User: A loop tyrosine of the target, thiol reductase thioredoxin from Aerococcus, sits among aromatic rings from both chains of this antibody Fv.

Target: MTDYTFQDFVDRAEEWQAGQALDAIHSDQSYYVFLGRPTCGFCRRFVPKLTAAMERTGQAVYYVDSSNGLDPALRNLRERGEVYTVPSLVKLGQGQIYNFRADSSDSQESIEGYLES

Starting binder: VH: DVQLQESGPSLVKPSQTLSLTCSVTGDSVSSNSWSWIRKFPGNRLEYMGYVDFLGSAYYNPSLKSRISITRDTSKNQYYLDLNSVTTEDTATYYCANTYLSYWGQGTLVTVSA VL: DIVLTQSPATLSVTPGNSVSLSCRASQSDDYYAHWYQQKSHESPRLLIKATDKLNSGIPSRFSGSGSGTDFTLSINSVETEDFGMYFCQQFVESNVTFGGGTKLEIK

This is the structural model for those sequences.
Amino acid sequence: MTDYTFQDFVDRAEEWQAGQALDAIHSDQSYYVFLGRPTCGFCRRFVPKLTAAMERTGQAVYYVDSSNGLDPALRNLRERGEVYTVPSLVKLGQGQIYNFRADSSDSQESIEGYLES
Amino acid sequence: DVQLQESGPSLVKPSQTLSLTCSVTGDSVSSNSWSWIRKFPGNRLEYMGYVDFLGSAYYNPSLKSRISITRDTSKNQYYLDLNSVTTEDTATYYCANTYLSYWGQGTLVTVSA
Amino acid sequence: DIVLTQSPATLSVTPGNSVSLSCRASQSDDYYAHWYQQKSHESPRLLIKATDKLNSGIPSRFSGSGSGTDFTLSINSVETEDFGMYFCQQFVESNVTFGGGTKLEIK
């Protein structure tokens, strides 16, 4: 049967502006944030597996659209998180950003591992 | 500060396996991802791959059938194995962190009969 | 696959003059360019990360710029310690691509 679409992911994730993710770095909680865009072929390969991993783990994931490369907040977020390519999955909060170095070839099981880290 | 140090043989015969060790100090091997890079005669750099914080590895497709990158968290080391080497594998081999901001000093490995 | 083409292959300069080194990516895709210096018998040293961010401890005479497929490393008032090889680099998901390098040498 059909894997999840990019829109299925967007419907399940809470979309953040990059500035919201920057603010969340300082939260007492941790958040899992996907950076990507629907026009990216690697992102379209990654996102169905991410969505399935979210369903299996119950872990919420937030979405930052990477389409506007001129957005200063997006550039700041990507620089702080060492997000040099998309798709990317980061964990942020408690004053830190951790980049899992996700890859479109990752298995769903690997992505579940990131979400449980 | 993070320091990386390569070790292993400087001479390997064709058809053998090249095996190198990177010793990491100032950070835990289990907390990050760690890379191998080589520089050929003539100043060409080639990324070989990395091992991630979960112990899974990524390999450059050009090397996929010949390469293995592993780690030992108890020794705080990670390793390169390159199988079936030829003289074309003669290079200086570097270990580095995931985003290539810290590099080891490099070790020259010559593949020669 | 992304190919990074650096030009010129060799650049001769008198100390005190300024230079620009070019790196061109074979395709444009949301990528940054990073720049490294490698002197004889040394390991590569990260100069510029994410196209235009000076790495900690790197002199301010180094700067980077670019977008799309075209990236530039500039060295304002070259010093004798700056001679050596310069490489541009991009991350593409888990893979890494390096340019062929530019040799900066004394004129």

What surrounds that tyrosine?

Model: Target Y84 meets Y32, H34 and F91 of the light chain (LC) and Y99 of the heavy chain (HC). Numbering is sequential along each chain, and residues without HC or LC belong to the target from here on. Every structure is a computed model, and every binding outcome a prediction rather than a measurement.

User: What does D to R at LC position 30 do?

Model: The aspartate forms salt bridges with R37 and R78. The change is predicted to be severely damaging, and no reliable pose emerges. A positive charge facing these arginines probably turns attraction into repulsion.

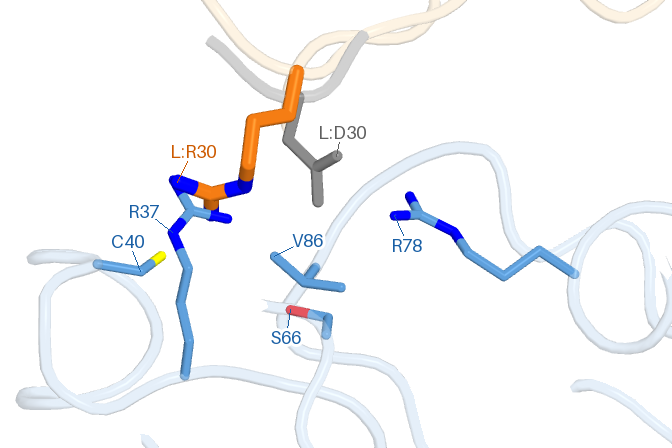
LC D to R at position 30 is overlaid on the parent pose near R37 and R78, with the old side chain gray, the new orange and the target blue. The close-ups each come from a single predicted structure, whose polar contacts are dashed; the text follows the consensus of the predictions, so the two can differ.

User: And E to L at LC position 93?

Model: The glutamate lies against F42, D103 and S104 and hydrogen bonds with T85 and S104. Leucine is predicted to be very damaging, leaving the placement uncertain. The polar bonds likely outweigh any repulsion between glutamate and D103.

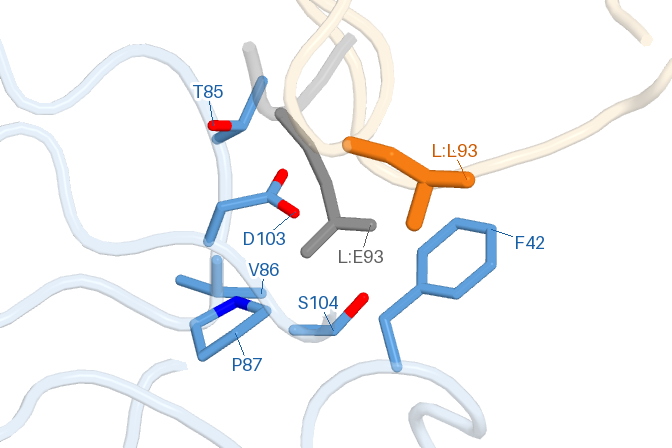
LC E to L at position 93 appears with F42, T85, D103 and S104.

User: What about Y to V at LC position 32?

Model: The ring rests on R78 and Y84. Its replacement is predicted to be highly damaging, with no dependable complex. Valine probably cannot cover the same surface.

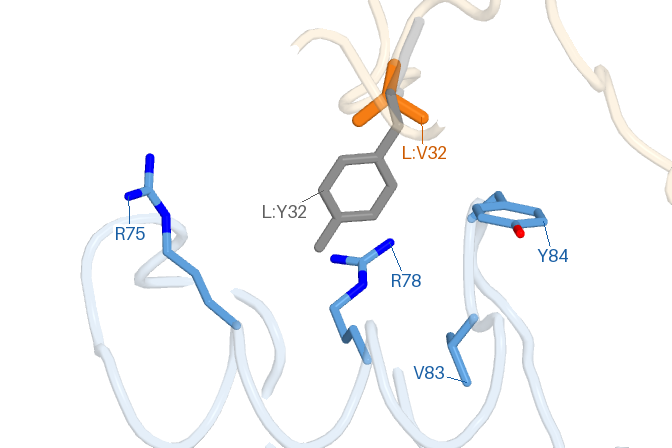
LC Y to V at position 32 appears with R75, R78 and Y84.

User: V to L at LC position 92?

Model: Valine only grazes F42 and T85. Leucine is predicted to be advantageous, and this design becomes the parent sequence. It packs against F42, presumably thanks to its longer reach, while HC Y99 gains packing with N99.

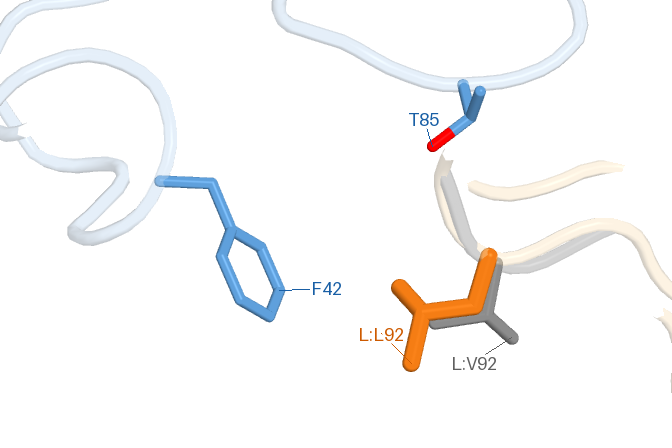
LC V to L at position 92 appears with F42 and T85.

User: How does S to T at LC position 94 fare?

Model: Serine sits against D103, hydrogen bonding through both backbone and side chain. Threonine is predicted to be strongly damaging. No convincing pose results, perhaps because the added methyl crowds a close polar fit.

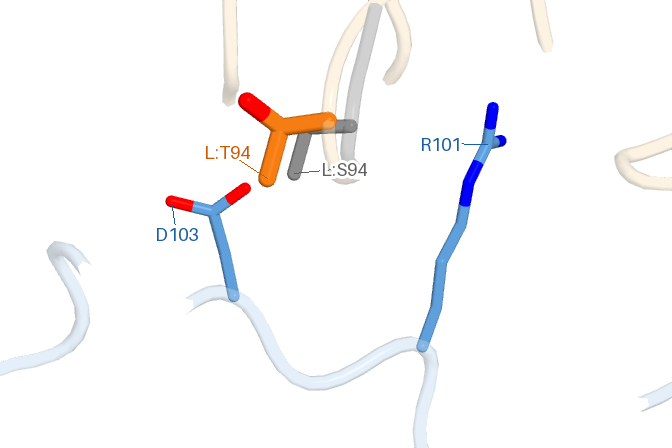
LC S to T at position 94 is overlaid on the parent pose beside R101 and D103.

User: H to P at LC position 34?

Model: Histidine touches Y84. Proline is predicted to be very damaging, and the binder finds no clear placement. It removes an aromatic ring and a backbone hydrogen bond donor, possibly distorting the local fold.

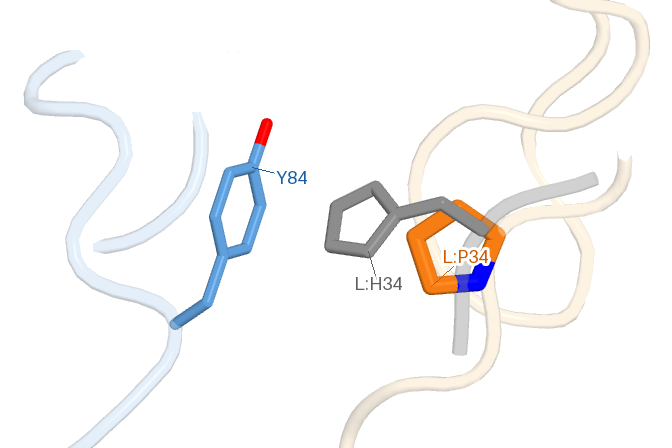
LC H to P at position 34 appears with Y84.

User: What happens with Y to F at HC position 99?

Model: Tyrosine contacts E82, Y84, N99 and R101, with a hydrogen bond to N99. The change is predicted to be strongly advantageous and enters the parent sequence. Phenylalanine keeps the packing without that bond, and HC T98 regains a hydrogen bond to R101. The hydroxyl may cost more to bury than it repays.

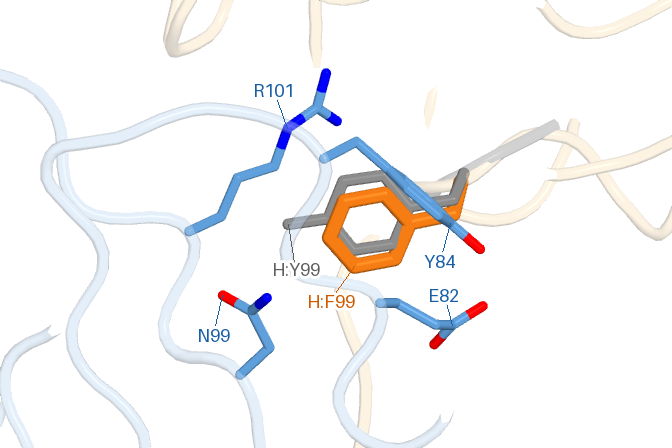
HC Y to F at position 99 appears with E82, Y84, N99 and R101.

User: Y to V at HC position 58?

Model: This tyrosine has no consistent target contact. Valine is predicted to be damaging. It makes none either, but LC S94 loses a backbone hydrogen bond to R101, suggesting that the ring supports the neighboring loop.

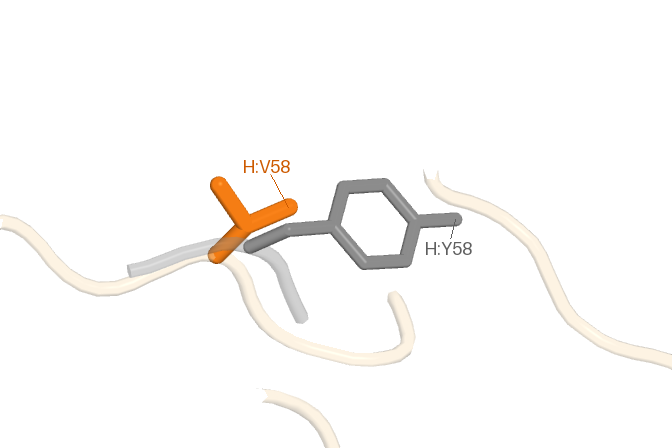
HC Y to V at position 58 has no target residue close enough to draw.

User: Suppose Y to V at HC position 58 comes with F to Y at LC position 91?

Model: HC Y58 lacks a stable target partner, while LC F91 leans on Y84. Together the changes are predicted to be damaging. LC Y91 still meets Y84, but HC T98 loses a hydrogen bond to R101. The valine, unfavorable alone, is the likelier cause.

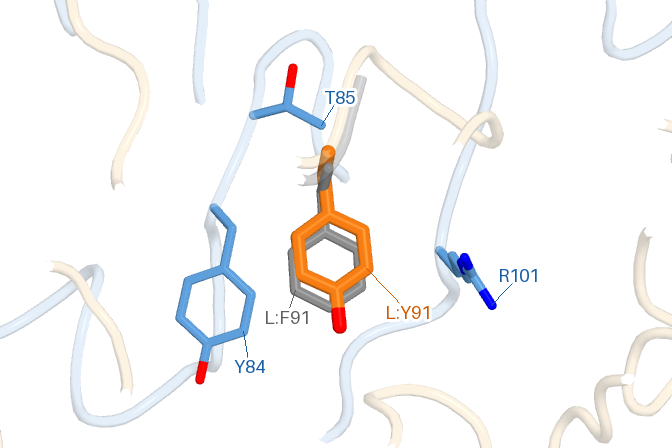
LC F to Y at position 91, from the paired design, appears with Y84, T85 and R101.

User: And F to Y at LC position 91 alone?

Model: Phenylalanine contacts Y84. Tyrosine is predicted to be tolerated, with essentially no difference, so the parent sequence stays. The ring contact persists and LC A50 also reaches Y84, perhaps offsetting a lost hydrogen bond between HC T98 and R101.

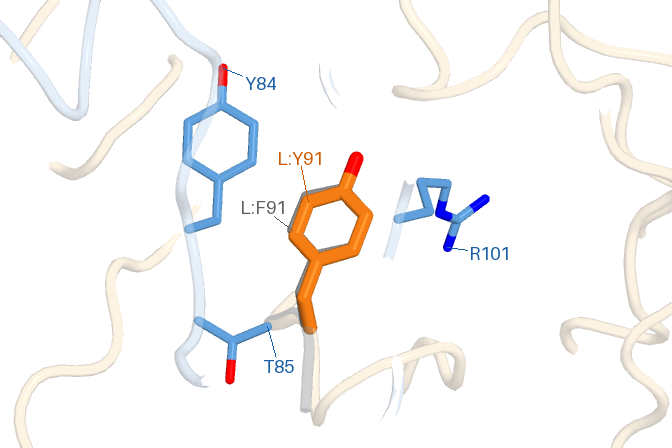
LC F to Y at position 91 appears with Y84, T85 and R101.

User: What about L to D at HC position 54?

Model: Leucine covers G113 and Y114 on a helix. Aspartate is predicted to be severely damaging. It holds no lasting contact, the binder shifts, and hydrogen bonds from HC T98 to R101 and LC E93 to T85 disappear. This patch probably needs nonpolar cover.

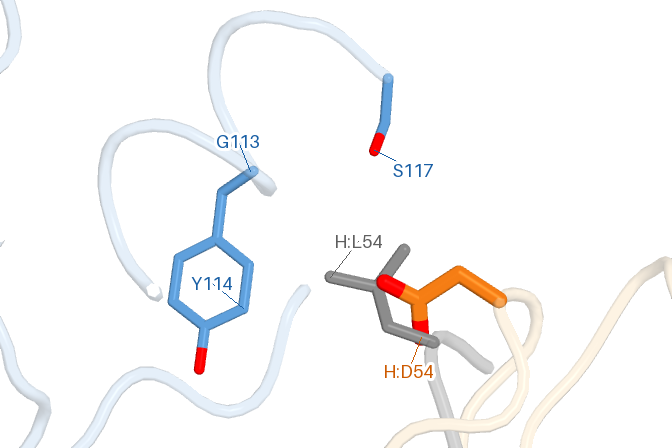
HC L to D at position 54 appears with G113, Y114 and S117.

User: Y to I at LC position 32?

Model: In the parent sequence, this tyrosine lies against Y84. Isoleucine is predicted to be highly damaging. It still touches Y84, but LC K53 loses its salt bridge to E79. As with valine, a branched aliphatic group seems a poor substitute for the ring.

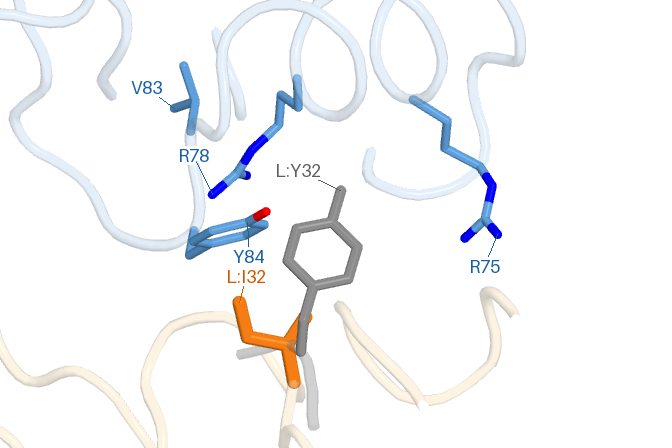
LC Y to I at position 32 appears with R75, R78 and Y84.

User: F to Q at HC position 99?

Model: The ring nestles among E82, Y84, N99 and R101. Glutamine is predicted to be very damaging and yields no trustworthy pose. A flexible polar chain likely cannot reproduce that broad packing.

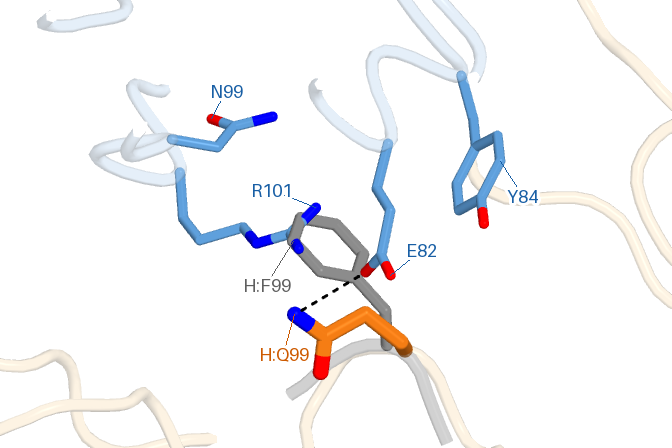
HC F to Q at position 99 appears with E82, Y84, N99 and R101.

User: How about L to N at LC position 92?

Model: Leucine packs against F42. This change is predicted to be strongly damaging. Asparagine merely brushes F42 and T85, and LC E93 loses its backbone bond to T85, although HC Y58 gains a hydrogen bond to D106. F42 apparently needs a hydrophobic partner as well as sufficient reach.

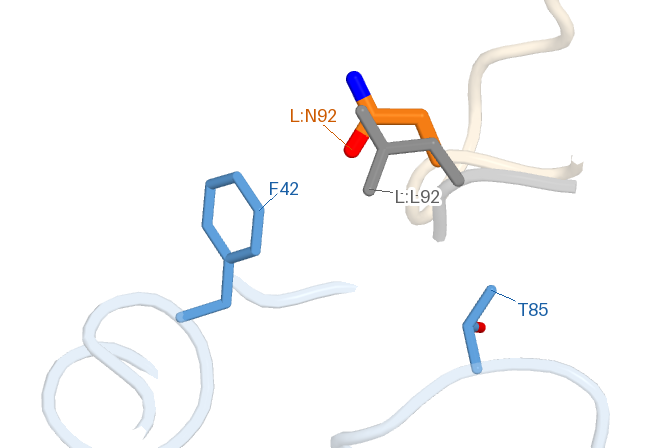
LC L to N at position 92 appears with F42 and T85.

User: What of D to N at HC position 52 with F to Y at LC position 91?

Model: The aspartate skims Y114, and the phenylalanine meets Y84. The pair is predicted to be advantageous, and both join the parent sequence. Their own contacts stay similar, while HC Y58 gains hydrogen bonds to D106 and Y114 and LC E93 loses its backbone bond to T85. Since the LC change alone is neutral, removing the charge may be what helps, by itself or in combination.

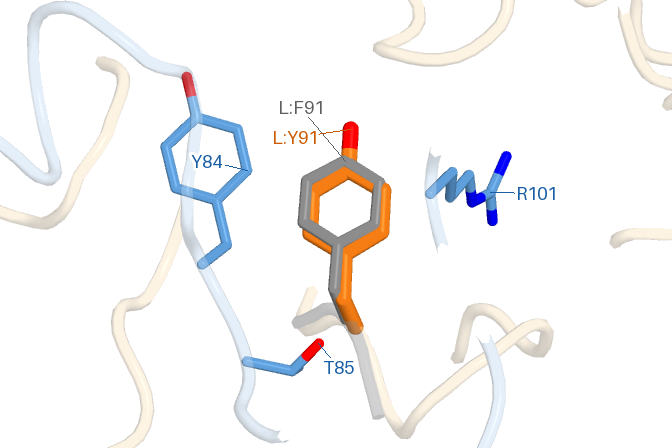
LC F to Y at position 91, one of this design's changes, appears with Y84, T85 and R101.

User: L to I at HC position 54?

Model: Leucine rests on G113 and Y114. Its isomer is predicted to be damaging. Isoleucine adds contact with S110, HC N52 bonds to Y114 and LC Y91 reaches R101, but HC Y58 loses its bonds to D106 and Y114. Branching nearer the backbone may rearrange this loop unfavorably.

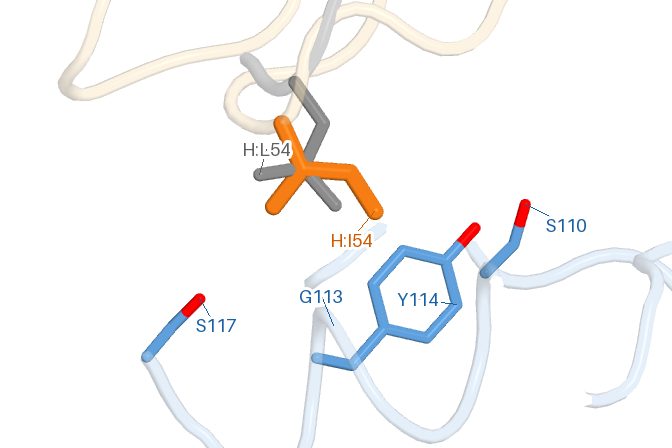
HC L to I at position 54 appears with S110, G113 and Y114.

User: And T to S at HC position 98 with S to R at LC position 94?

Model: The threonine hydrogen bonds to R101, and the serine to R101 and D103. The combination is predicted to be damaging. LC R94 gains salt bridges to D103 and D106 and a bond to S105, but HC S98 keeps only its backbone bond to R101. HC Y58 loses its hydrogen bonds, and LC E93 its packing with S104. These losses may outweigh the gains, though neither change can be blamed alone.

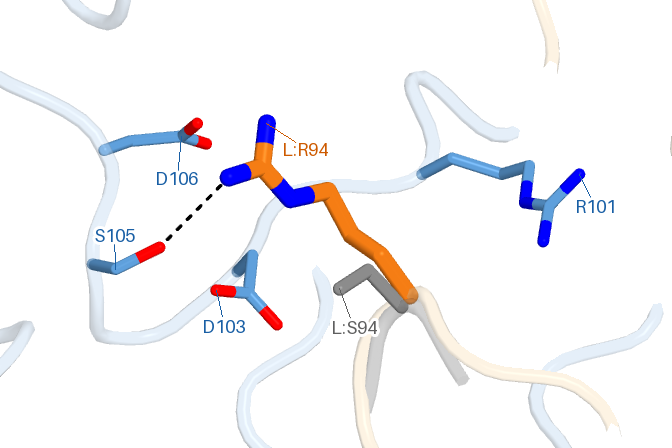
LC S to R at position 94 appears with R101, D103, S105 and D106.

User: Which design is best overall?

Model: The predictions favor this one: VH: DVQLQESGPSLVKPSQTLSLTCSVTGDSVSSNSWSWIRKFPGNRLEYMGYVNFLGSAYYNPSLKSRISITRDTSKNQYYLDLNSVTTEDTATYYCANTFLSYWGQGTLVTVSA VL: DIVLTQSPATLSVTPGNSVSLSCRASQSDDYYAHWYQQKSHESPRLLIKATDKLNSGIPSRFSGSGSGTDFTLSINSVETEDFGMYFCQQYLESNVTFGGGTKLEIK

It carries D to N at position 52 and Y to F at position 99 in HC, plus F to Y at position 91 and V to L at position 92 in LC. Together they are predicted to be strongly advantageous over the start.

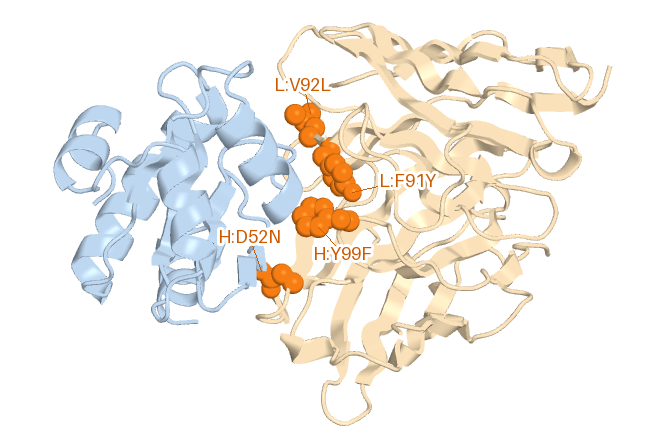
The whole final complex shows the target pale blue, the binder pale orange and the changed side chains as orange spheres.

User: What does this target want from a binder?

Model: The predictions favor rings around Y84: phenylalanine at HC 99, tyrosine at LC 32, histidine at LC 34, and phenylalanine or tyrosine at LC 91. Leucine suits both LC 92, against F42, and HC 54, against G113 and Y114.

The preferred polar partners are LC D30 for R37 and R78, LC E93 for S104, LC S94 for D103 and HC T98 for R101, with HC Y58 and probably a neutral HC 52 near Y114.

The models argue against a positive charge facing the arginines, polar groups at the hydrophobic contacts, proline at LC 34, and branching next to the backbone at LC 32, LC 94, HC 54 or HC 58.